# Nanobody side chains at the surface of Prochlorococcus L-dopachrome isomerase

The surface that this nanobody covers on L-dopachrome isomerase from Prochlorococcus is built from two helices and the loops beside them. It mixes hydrophobic side chains, charged groups and exposed backbone.

Target sequence: MPYINLSTSAKVNDKDKLLEEISTLISSLTKKSRRFVMAKIDDNCQMYFDDATPSCFLEIKSIGSLNPSEMAKPISDFVYEKMGIPIDRIYLSFQDVPASLWAWNGRTFG

Starting nanobody: EVQLLESGGGEVQPGGSLRLSCAASGFTISKYVMSWYRQAPGKQREWVSTILPYGFTAYAESVKGRFTISRDNAKNTLYLQMSSLRAEDTAVYYCARFDPSSPSTSPGDELLVWGQGTLVTVKP

Folding the sequences together gives this model.
């Protein structure tokens, strides 16, 4: 039950491909079926991070299965490789969400 | 039956190189997430590198720039080229397959298929 939101000031040209690729990466890193990964892109955002050059903020939520110290590098590298955003202009935020606070199909997981 | 068979491990001096191989049978490796993990004695198994079906490669910080994951789809074989080896790289190295499209609702290791491992020893 992972969610990833990618917000960037850059333009993303092939959003469908990027969404599939990031979903597969998150599925792999969390060891959860990609069927339960929701991925979202907000591109062309008005963003400032020391200046207005391209930057990216990623929000990753999951019911457990997070290892931020292992996950941060491959996710940052993915964003750099796919979008050209320098690693030092990428923030990631990880949130472990209790199953009782995550609902799907009209019910909580917990 | 899905099987993964690692080979290419051995003893090497610091700064040396090795290439590990993982021969896959029972499935087409290009359709799955393929990874290398390693386990040093008395430690938890840790992730090393991953190659996605679409060709993106990812590396743990400790090995980036020194290790290269690749695959040969014609031979159905996954590789790990290791260079600039250090004593801390000593471990049993495992090939793993992950199916991200599985219909299973259960997270975790059930989605992974493991090889038997191959030992890499970097002399002190």
């Amino acid at each position: 039950m992972p969610y990833i939101n990618l917000s960037t000031s850059a333009k993303v040209n092939d959003k469908d491909k990027l969404l599939e690729e990031i979903s597969t990466l998150i599925s792999s890193l969390t060891k959860k079926s990609r069927r339960f990964v929701m991925a979202k892109i907000d591109d062309n955002c008005q963003m400032y991070f020391d200046d207005a050059t391209p930057s990216c903020f990623l929000e990753i939520k999951s019911i457990g299965s997070l290892n931020p110290s292992e996950m941060a590098k491959p996710i940052s590298d993915f964003v750099y490789e796919k979008m050209g955003i320098p690693i030092d202009r990428i923030y990631l935020s990880f949130q472990d969400v209790p199953a009782s606070l995550w609902a799907w199909n009209g019910r909580t997981f917990g | 039956e899905v099987q993964l068979l690692e080979s290419g491990g051995g003893e090497v001096q610091p700064g040396g190189s090795l290439r590990l191989s993982c021969a896959a049978s029972g499935f087409t490796i290009s359709k799955y997430v393929m990874s290398w993990y390693r386990q040093a004695p008395g430690k938890q198994r840790e992730w090393v590198s991953t190659i996605l079906p679409y060709g993106f490669t990812a590396y743990a910080e400790s090995v980036k720039g020194r290790f290269t994951i690749s695959r040969d789809n014609a031979k159905n074989t996954l590789y790990l080229q290791m260079s600039s080896l250090r004593a801390e790289d000593t471990a049993v190295y495992y090939c793993a397959r992950f199916d991200p499209s599985s219909p299973s609702t259960s997270p975790g290791d059930e989605l992974l298929v493991w090889g038997q491992g191959t030992l890499v020893t970097v002399k002190p």

Each effect described here comes from a structure prediction model's scoring of the interface, and neither structures nor outcomes are confirmed by experiment. Every round alters the best design so far and is compared with it. Numbering runs sequentially along each chain, without an antibody scheme, and CDR1, CDR2 and CDR3 are the nanobody's variable loops.

## Round 1: Positions 33 and 108

Glycine in place of Val33 in CDR1, with glutamine in place of Gly108 in CDR3, is predicted to weaken binding. The model cannot place either the starting design or this variant reliably on the target, so contacts offer no explanation. The starting design stays.

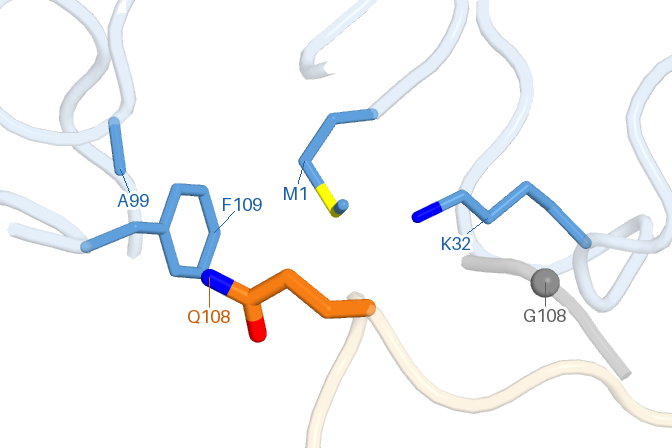
Glutamine (orange) in place of Gly108 (gray), with the old binder laid onto the new pose and target Met1, Lys32, Ala99 and Phe109 in blue. Only one of the repeated predictions is pictured each time, with dashes for its possible hydrogen bonds; some don't hold up in repeat predictions, and the text doesn't count them.

## Round 2: Positions 98 and 104

Isoleucine in place of Phe98 and alanine in place of Ser104 give a variant that is inferior by the score. CDR3 gives up an aromatic ring and a hydroxyl group, but the docking remains uncertain and neither can be tied to the result. Both changes are dropped.

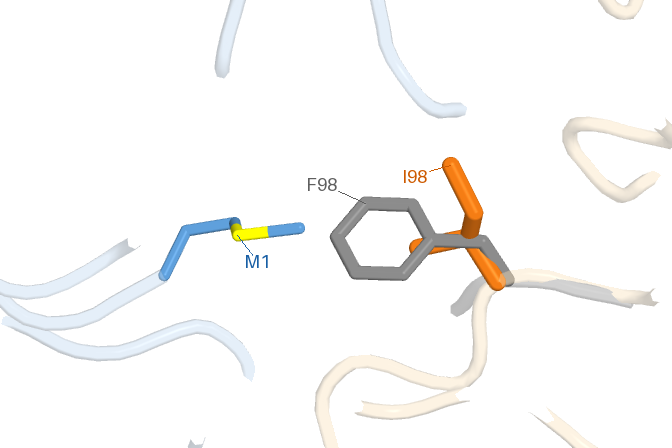
Isoleucine in place of Phe98 near target Met1, with the old binder overlaid on the new pose.

## Round 3: Position 102

Leucine in place of Ser102 is predicted to impair binding. A small polar side chain in CDR3 becomes larger and hydrophobic, with no trustworthy complex to show what it meets. Serine stays.

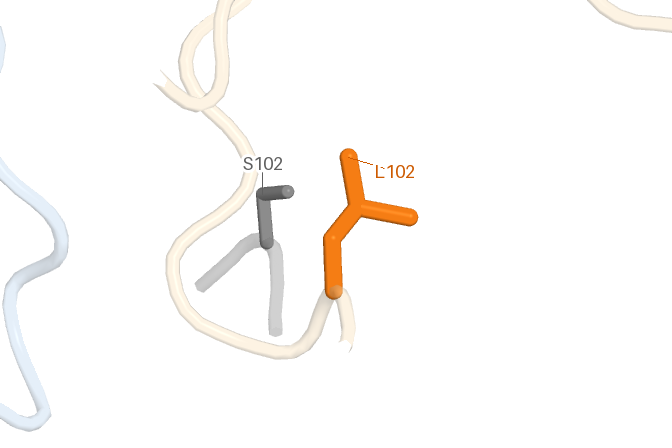
Leucine in place of Ser102, with no target residue near enough to draw.

## Round 4: Position 100

With lysine in place of Pro100, the nanobody is predicted to bind worse. The change adds positive charge to CDR3 and frees a backbone that proline restrains. Either could matter, but the binding geometry is unresolved, and the change is discarded.

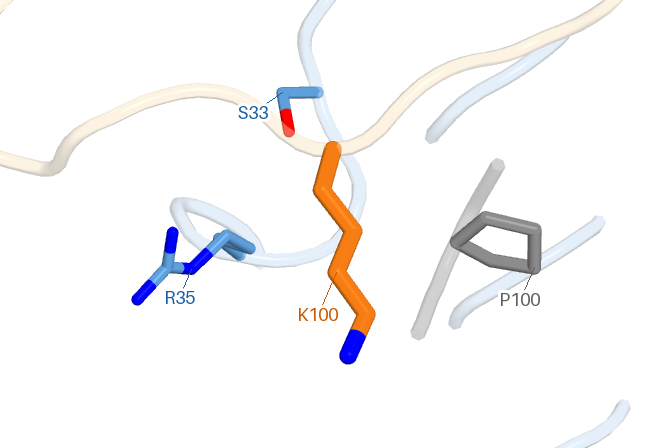
Lysine in place of Pro100 near target Ser33 and Arg35, with the old binder overlaid on the new pose.

## Round 5: Positions 98 and 107

Histidine in place of Phe98, together with serine in place of Pro107, is inferior by the score. Both make CDR3 more polar, and the model still settles on no dependable arrangement that could explain the result. Neither is kept.

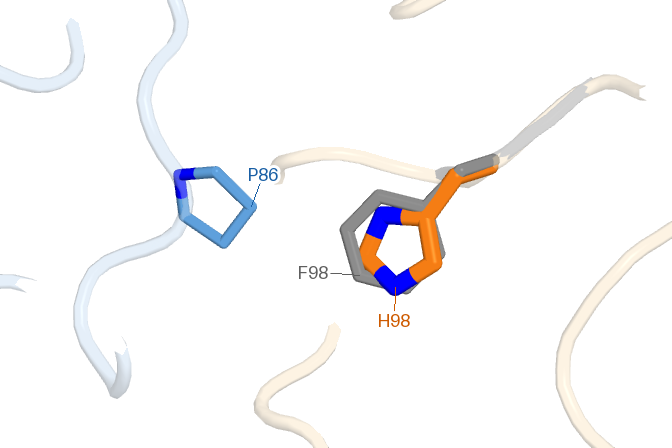
Histidine in place of Phe98 near target Pro86, with the old binder overlaid on the new pose.

## Round 6: Positions 52 and 102

Histidine in place of Leu52 in CDR2 and threonine in place of Ser102 in CDR3 are together predicted to weaken binding. Contacts are again too uncertain to interpret. The starting design remains the best design so far.

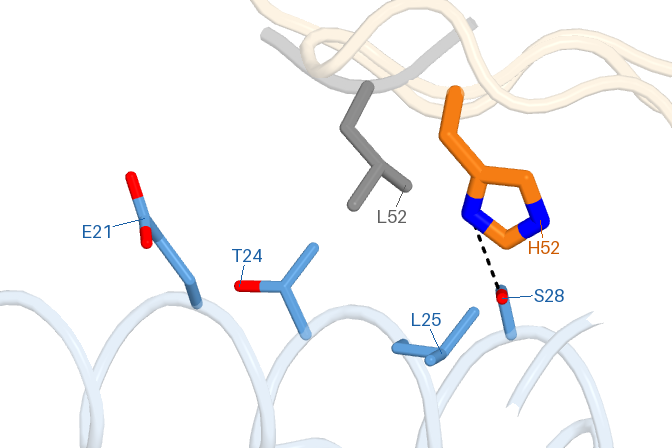
Histidine in place of Leu52, with target Glu21, Thr24, Leu25 and Ser28.

## Round 7: Position 101

Aspartate in place of Ser101 is predicted to strengthen binding greatly. With serine, the nanobody has no reliable placement. With aspartate, it docks in a defined way, and the new CDR3 carboxylate forms a salt bridge with target Arg34.

Because the change is made alone, the gain belongs to it. Pairing opposite charges plausibly anchors CDR3 to this target loop and helps the rest of the interface settle. Asp101 is carried forward.

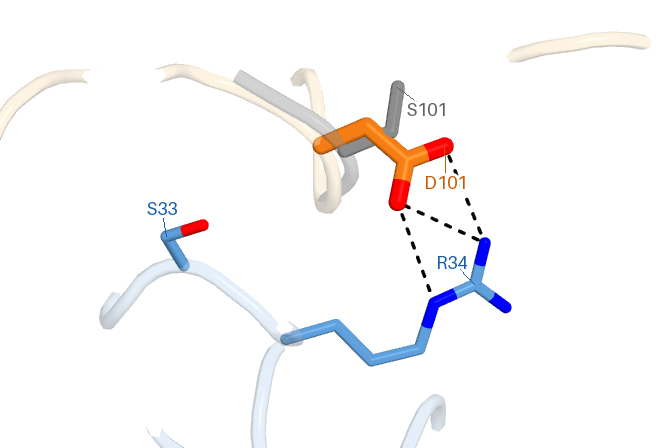
Aspartate in place of Ser101, with target Ser33 and Arg34.

## Round 8: Positions 58 and 106

Tyrosine in place of Ala58 in CDR2, with histidine in place of Ser106 in CDR3, is predicted to improve binding. Alanine only grazes target Pro74, whereas tyrosine lies against target Leu25, Leu29 and Pro74 and hydrogen bonds to Ser28. Ser106 has no consistent partner, and histidine there merely brushes target Lys31.

Elsewhere, binder Trp47 loses its packing against target Glu70 and Pro74, as does binder Lys64 against target Lys73. A ring spanning both helices seems the likelier source of the net gain, although the two changes are not tested apart. Both are kept.

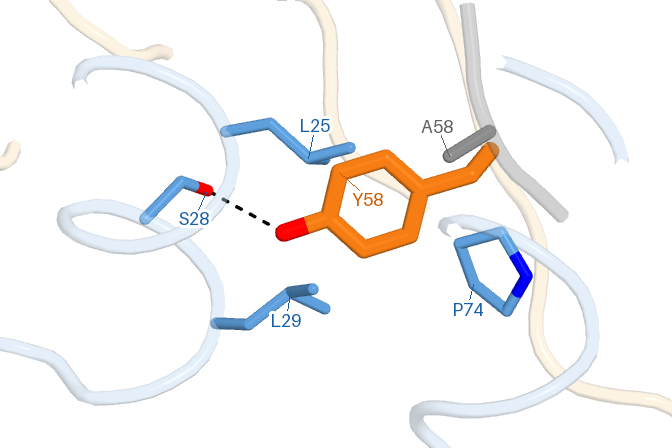
Tyrosine in place of Ala58, with target Leu25, Ser28, Leu29 and Pro74.

## Round 9: Position 50

Glutamine in place of Thr50 is far inferior by the score. This CDR2 threonine makes only glancing contact with target Ser28, yet with glutamine the model loses confidence in the complex. So faint a contact does not explain the drop, though the longer side chain may lack room. Threonine stays.

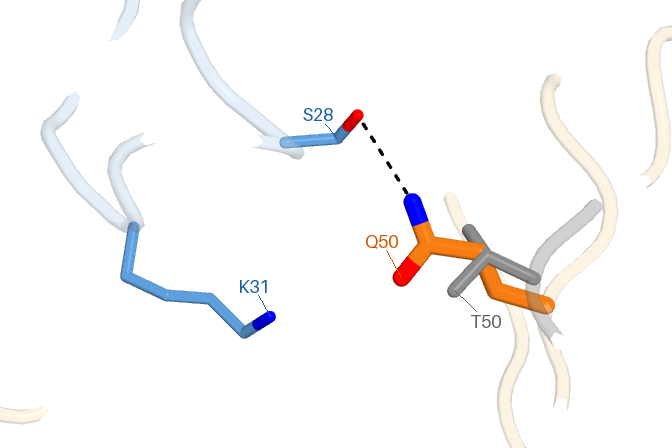
Glutamine in place of Thr50, with target Ser28 and Lys31.

## Round 10: Positions 56 and 102

With histidine in place of Phe56 and glutamine in place of Ser102, the nanobody is predicted to bind far worse. In CDR2, Phe56 rests against target Leu25, Asp77, Phe78 and Glu81, while Ser102 in CDR3 has a backbone hydrogen bond to target Ser33. The variant cannot be placed reliably.

A more polar ring may suit the target's leucine and phenylalanine poorly, but the glutamine could also contribute. Both changes are rejected.

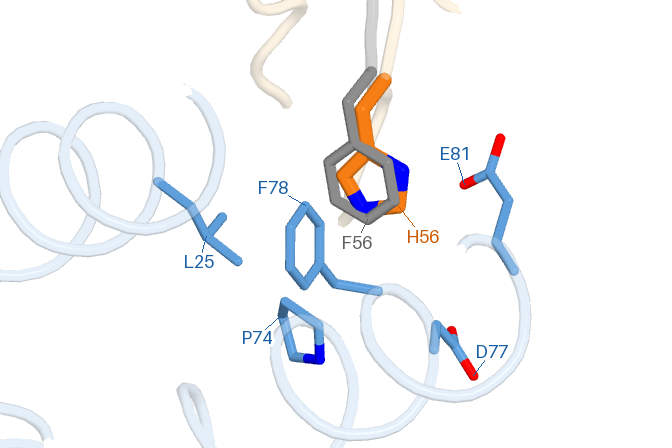
Histidine in place of Phe56, with target Leu25, Pro74, Asp77, Phe78 and Glu81.

## Round 11: Positions 100 and 112

Arginine in place of Pro100 and threonine in place of Leu112, both in CDR3, are predicted to impair binding severely. The backbone of Pro100 hydrogen bonds with target Ser33 and Arg34, and Leu112 just reaches target Lys31. After the changes, the docking becomes uncertain.

Repulsion between the new arginine and target Arg34 is one possible cause, which would agree with the result for lysine in round 4. The threonine's share is unknown, and neither change is kept.

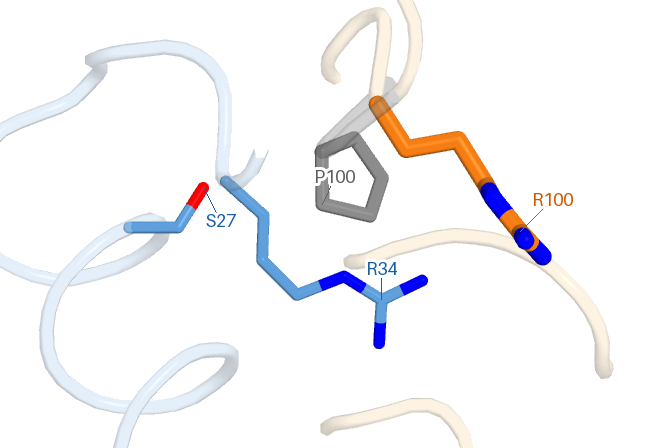
Arginine in place of Pro100 near target Ser27 and Arg34, with the variant laid onto the earlier design's pose.

## Round 12: Positions 98 and 102

Tyrosine in place of Phe98, with glutamate in place of Ser102, is predicted to weaken binding. Phe98 sits against target Ser28, Lys31 and Lys32. Tyrosine keeps the packing with Ser28 and Lys31, and hydrogen bonds to target Ser27 and the backbone of Lys32. Glu102 preserves the backbone bond to target Ser33.

Further along CDR3, Pro103 gains contact with target Arg35, but Thr105 leaves target Phe36 and Asp109 loses its salt bridge to target Lys31. The new hydrogen bonds apparently do not repay the disturbance to the loop. Both changes are dropped.

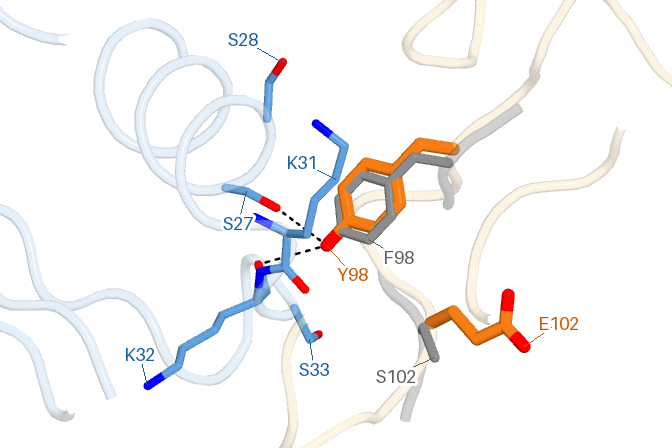
Tyrosine in place of Phe98 and glutamate in place of Ser102, with target Ser27, Ser28, Lys31, Lys32 and Ser33.

## Round 13: Position 98

Lysine in place of Phe98 is predicted to weaken binding sharply. A neutral ring lying against target Ser28, Lys31 and Lys32 becomes a flexible, positive side chain, and the model no longer finds a dependable complex. Lost packing and repulsion from the target's lysines are both reasonable explanations. Phenylalanine stays.

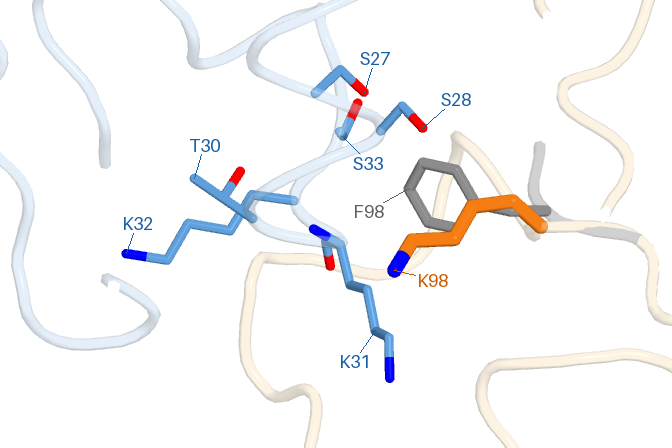
Lysine in place of Phe98 near target Ser27, Ser28, Lys31 and Lys32, with the variant laid onto the earlier design's pose.

## Round 14: Position 54

Lysine in place of Tyr54 makes the design far inferior by the score. This CDR2 tyrosine presses against target Glu21, Thr24 and Phe78 and hydrogen bonds to the backbone of Glu21. Lysine only skims target Glu20 and Glu21. In CDR3, Pro107 also loses its packing with target Lys32, and Asp109 its salt bridge to target Lys31.

Nearby opposite charges do not guarantee a salt bridge, and here they seem a poor substitute for a fitted ring. Tyrosine is retained.

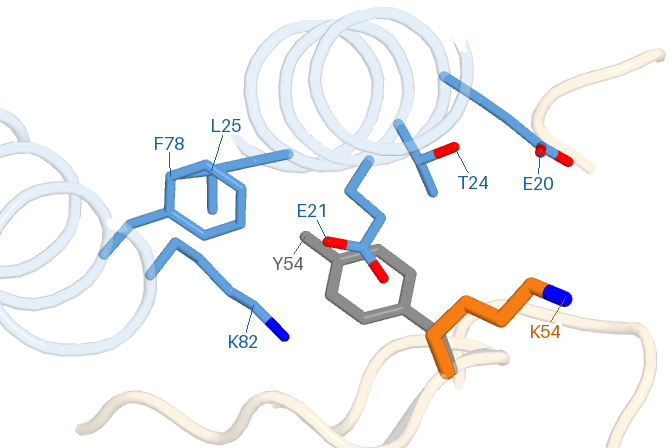
Lysine in place of Tyr54, with target Glu20, Glu21, Thr24, Leu25, Phe78 and Lys82.

## Round 15: Positions 100 and 105

Glutamine in place of Pro100 and methionine in place of Thr105 give a variant that is superior by the score. Gln100 keeps the backbone hydrogen bonds with target Ser33 and Arg34 and adds packing against Arg34. Where threonine contacts target Met1 and Phe36, the longer methionine also reaches target Trp104 and Phe109.

A flexible, nonpolar side chain is well suited to such an aromatic patch, and glutamine adds contact without adding charge. Either or both may account for the gain, and both are carried forward.

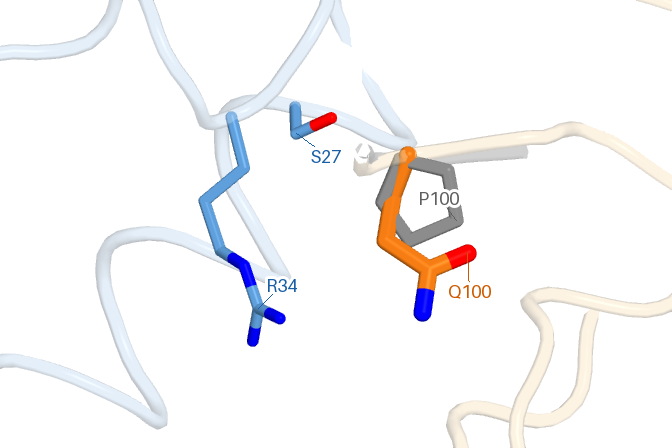
Glutamine in place of Pro100, with target Ser27 and Arg34.

## Round 16: Positions 100 and 108

With glutamate in place of Gln100 and histidine in place of Gly108, the nanobody is predicted to bind worse. Glutamate keeps glutamine's contacts with target Ser33 and Arg34, without forming a salt bridge. Gly108 shares a backbone-to-backbone hydrogen bond with target Lys31, whereas histidine has no lasting contact with the target.

Glycine may permit a backbone shape that histidine adopts less easily, though a cost from the glutamate cannot be excluded. Neither change is kept.

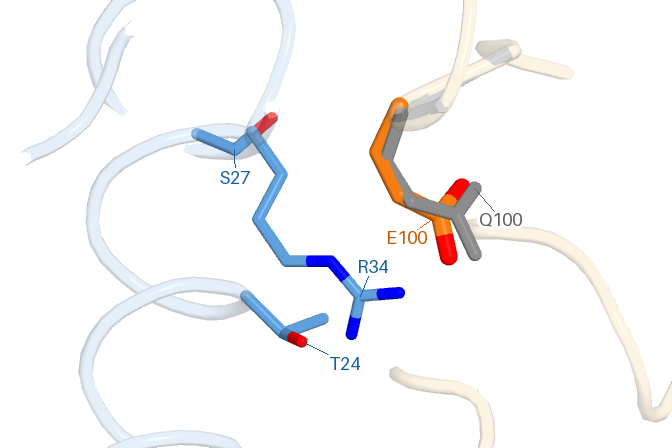
Glutamate in place of Gln100, with target Thr24, Ser27 and Arg34.

## Round 17: Position 103

Aspartate in place of Pro103 leaves predicted binding about the same. This CDR3 proline lightly touches target Arg35 and Phe36. Aspartate forms a salt bridge with Arg35, but binder Asp101 loses its backbone hydrogen bond to that residue. The gain and loss may cancel, and proline stays.

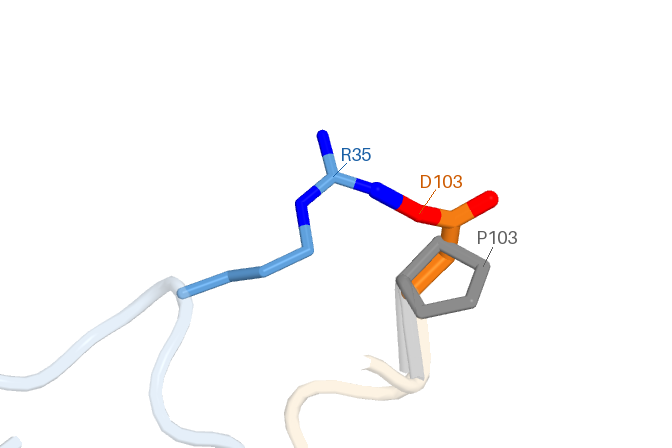
Aspartate in place of Pro103, with target Arg35.

## The resulting design

The best design overall comes from round 15 and is far superior to the start by the score. It carries Tyr58, Gln100, Asp101, Met105 and His106, and its interface is modelled with confidence.

Final nanobody: EVQLLESGGGEVQPGGSLRLSCAASGFTISKYVMSWYRQAPGKQREWVSTILPYGFTYYAESVKGRFTISRDNAKNTLYLQMSSLRAEDTAVYYCARFDQDSPSMHPGDELLVWGQGTLVTVKP

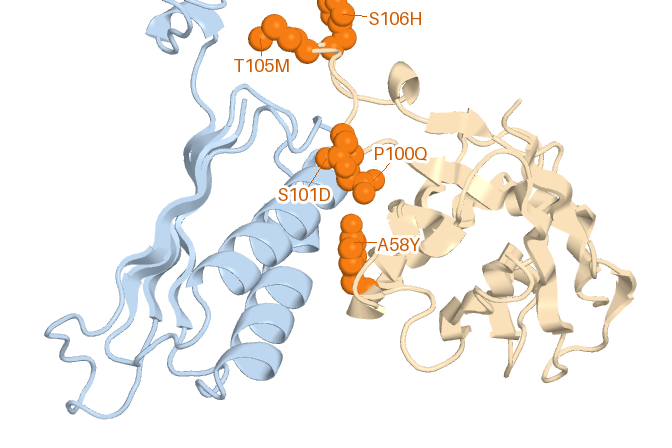
The whole final complex, with the target in pale blue, the binder in pale orange and the side chains that differ from the start as orange spheres.

## What this target wants from a binder

Along the target's basic loop, from Lys31 to Arg35, the predictions favor precisely placed negative charge. Binder Asp101 opposite target Arg34 has the clearest support, and binder Asp109 pairs with target Lys31. Further acidic residues at binder positions 100, 102 and 103 bring no gain in the variants tried. The favored CDR3 also has phenylalanine at 98 and keeps its backbone hydrogen bonds through Gln100, Ser102 and Gly108.

Across the helices, the predictions favor aromatic CDR2 side chains at 54, 56 and 58, which together cover target Leu25, Leu29, Pro74 and Phe78. For the patch formed by target Met1, Phe36, Trp104 and Phe109, they favor a long nonpolar side chain such as binder Met105. Support for the choices at 56, 58 and 105, and for Gln100 and Gly108, comes from paired changes and is less direct.

The predictions argue against positive charge at binder positions 54, 98 and 100, and against lengthening Thr50 to glutamine. They also give no reward to the variants in which a new polar contact in CDR3 comes at the expense of bonds that the loop already makes.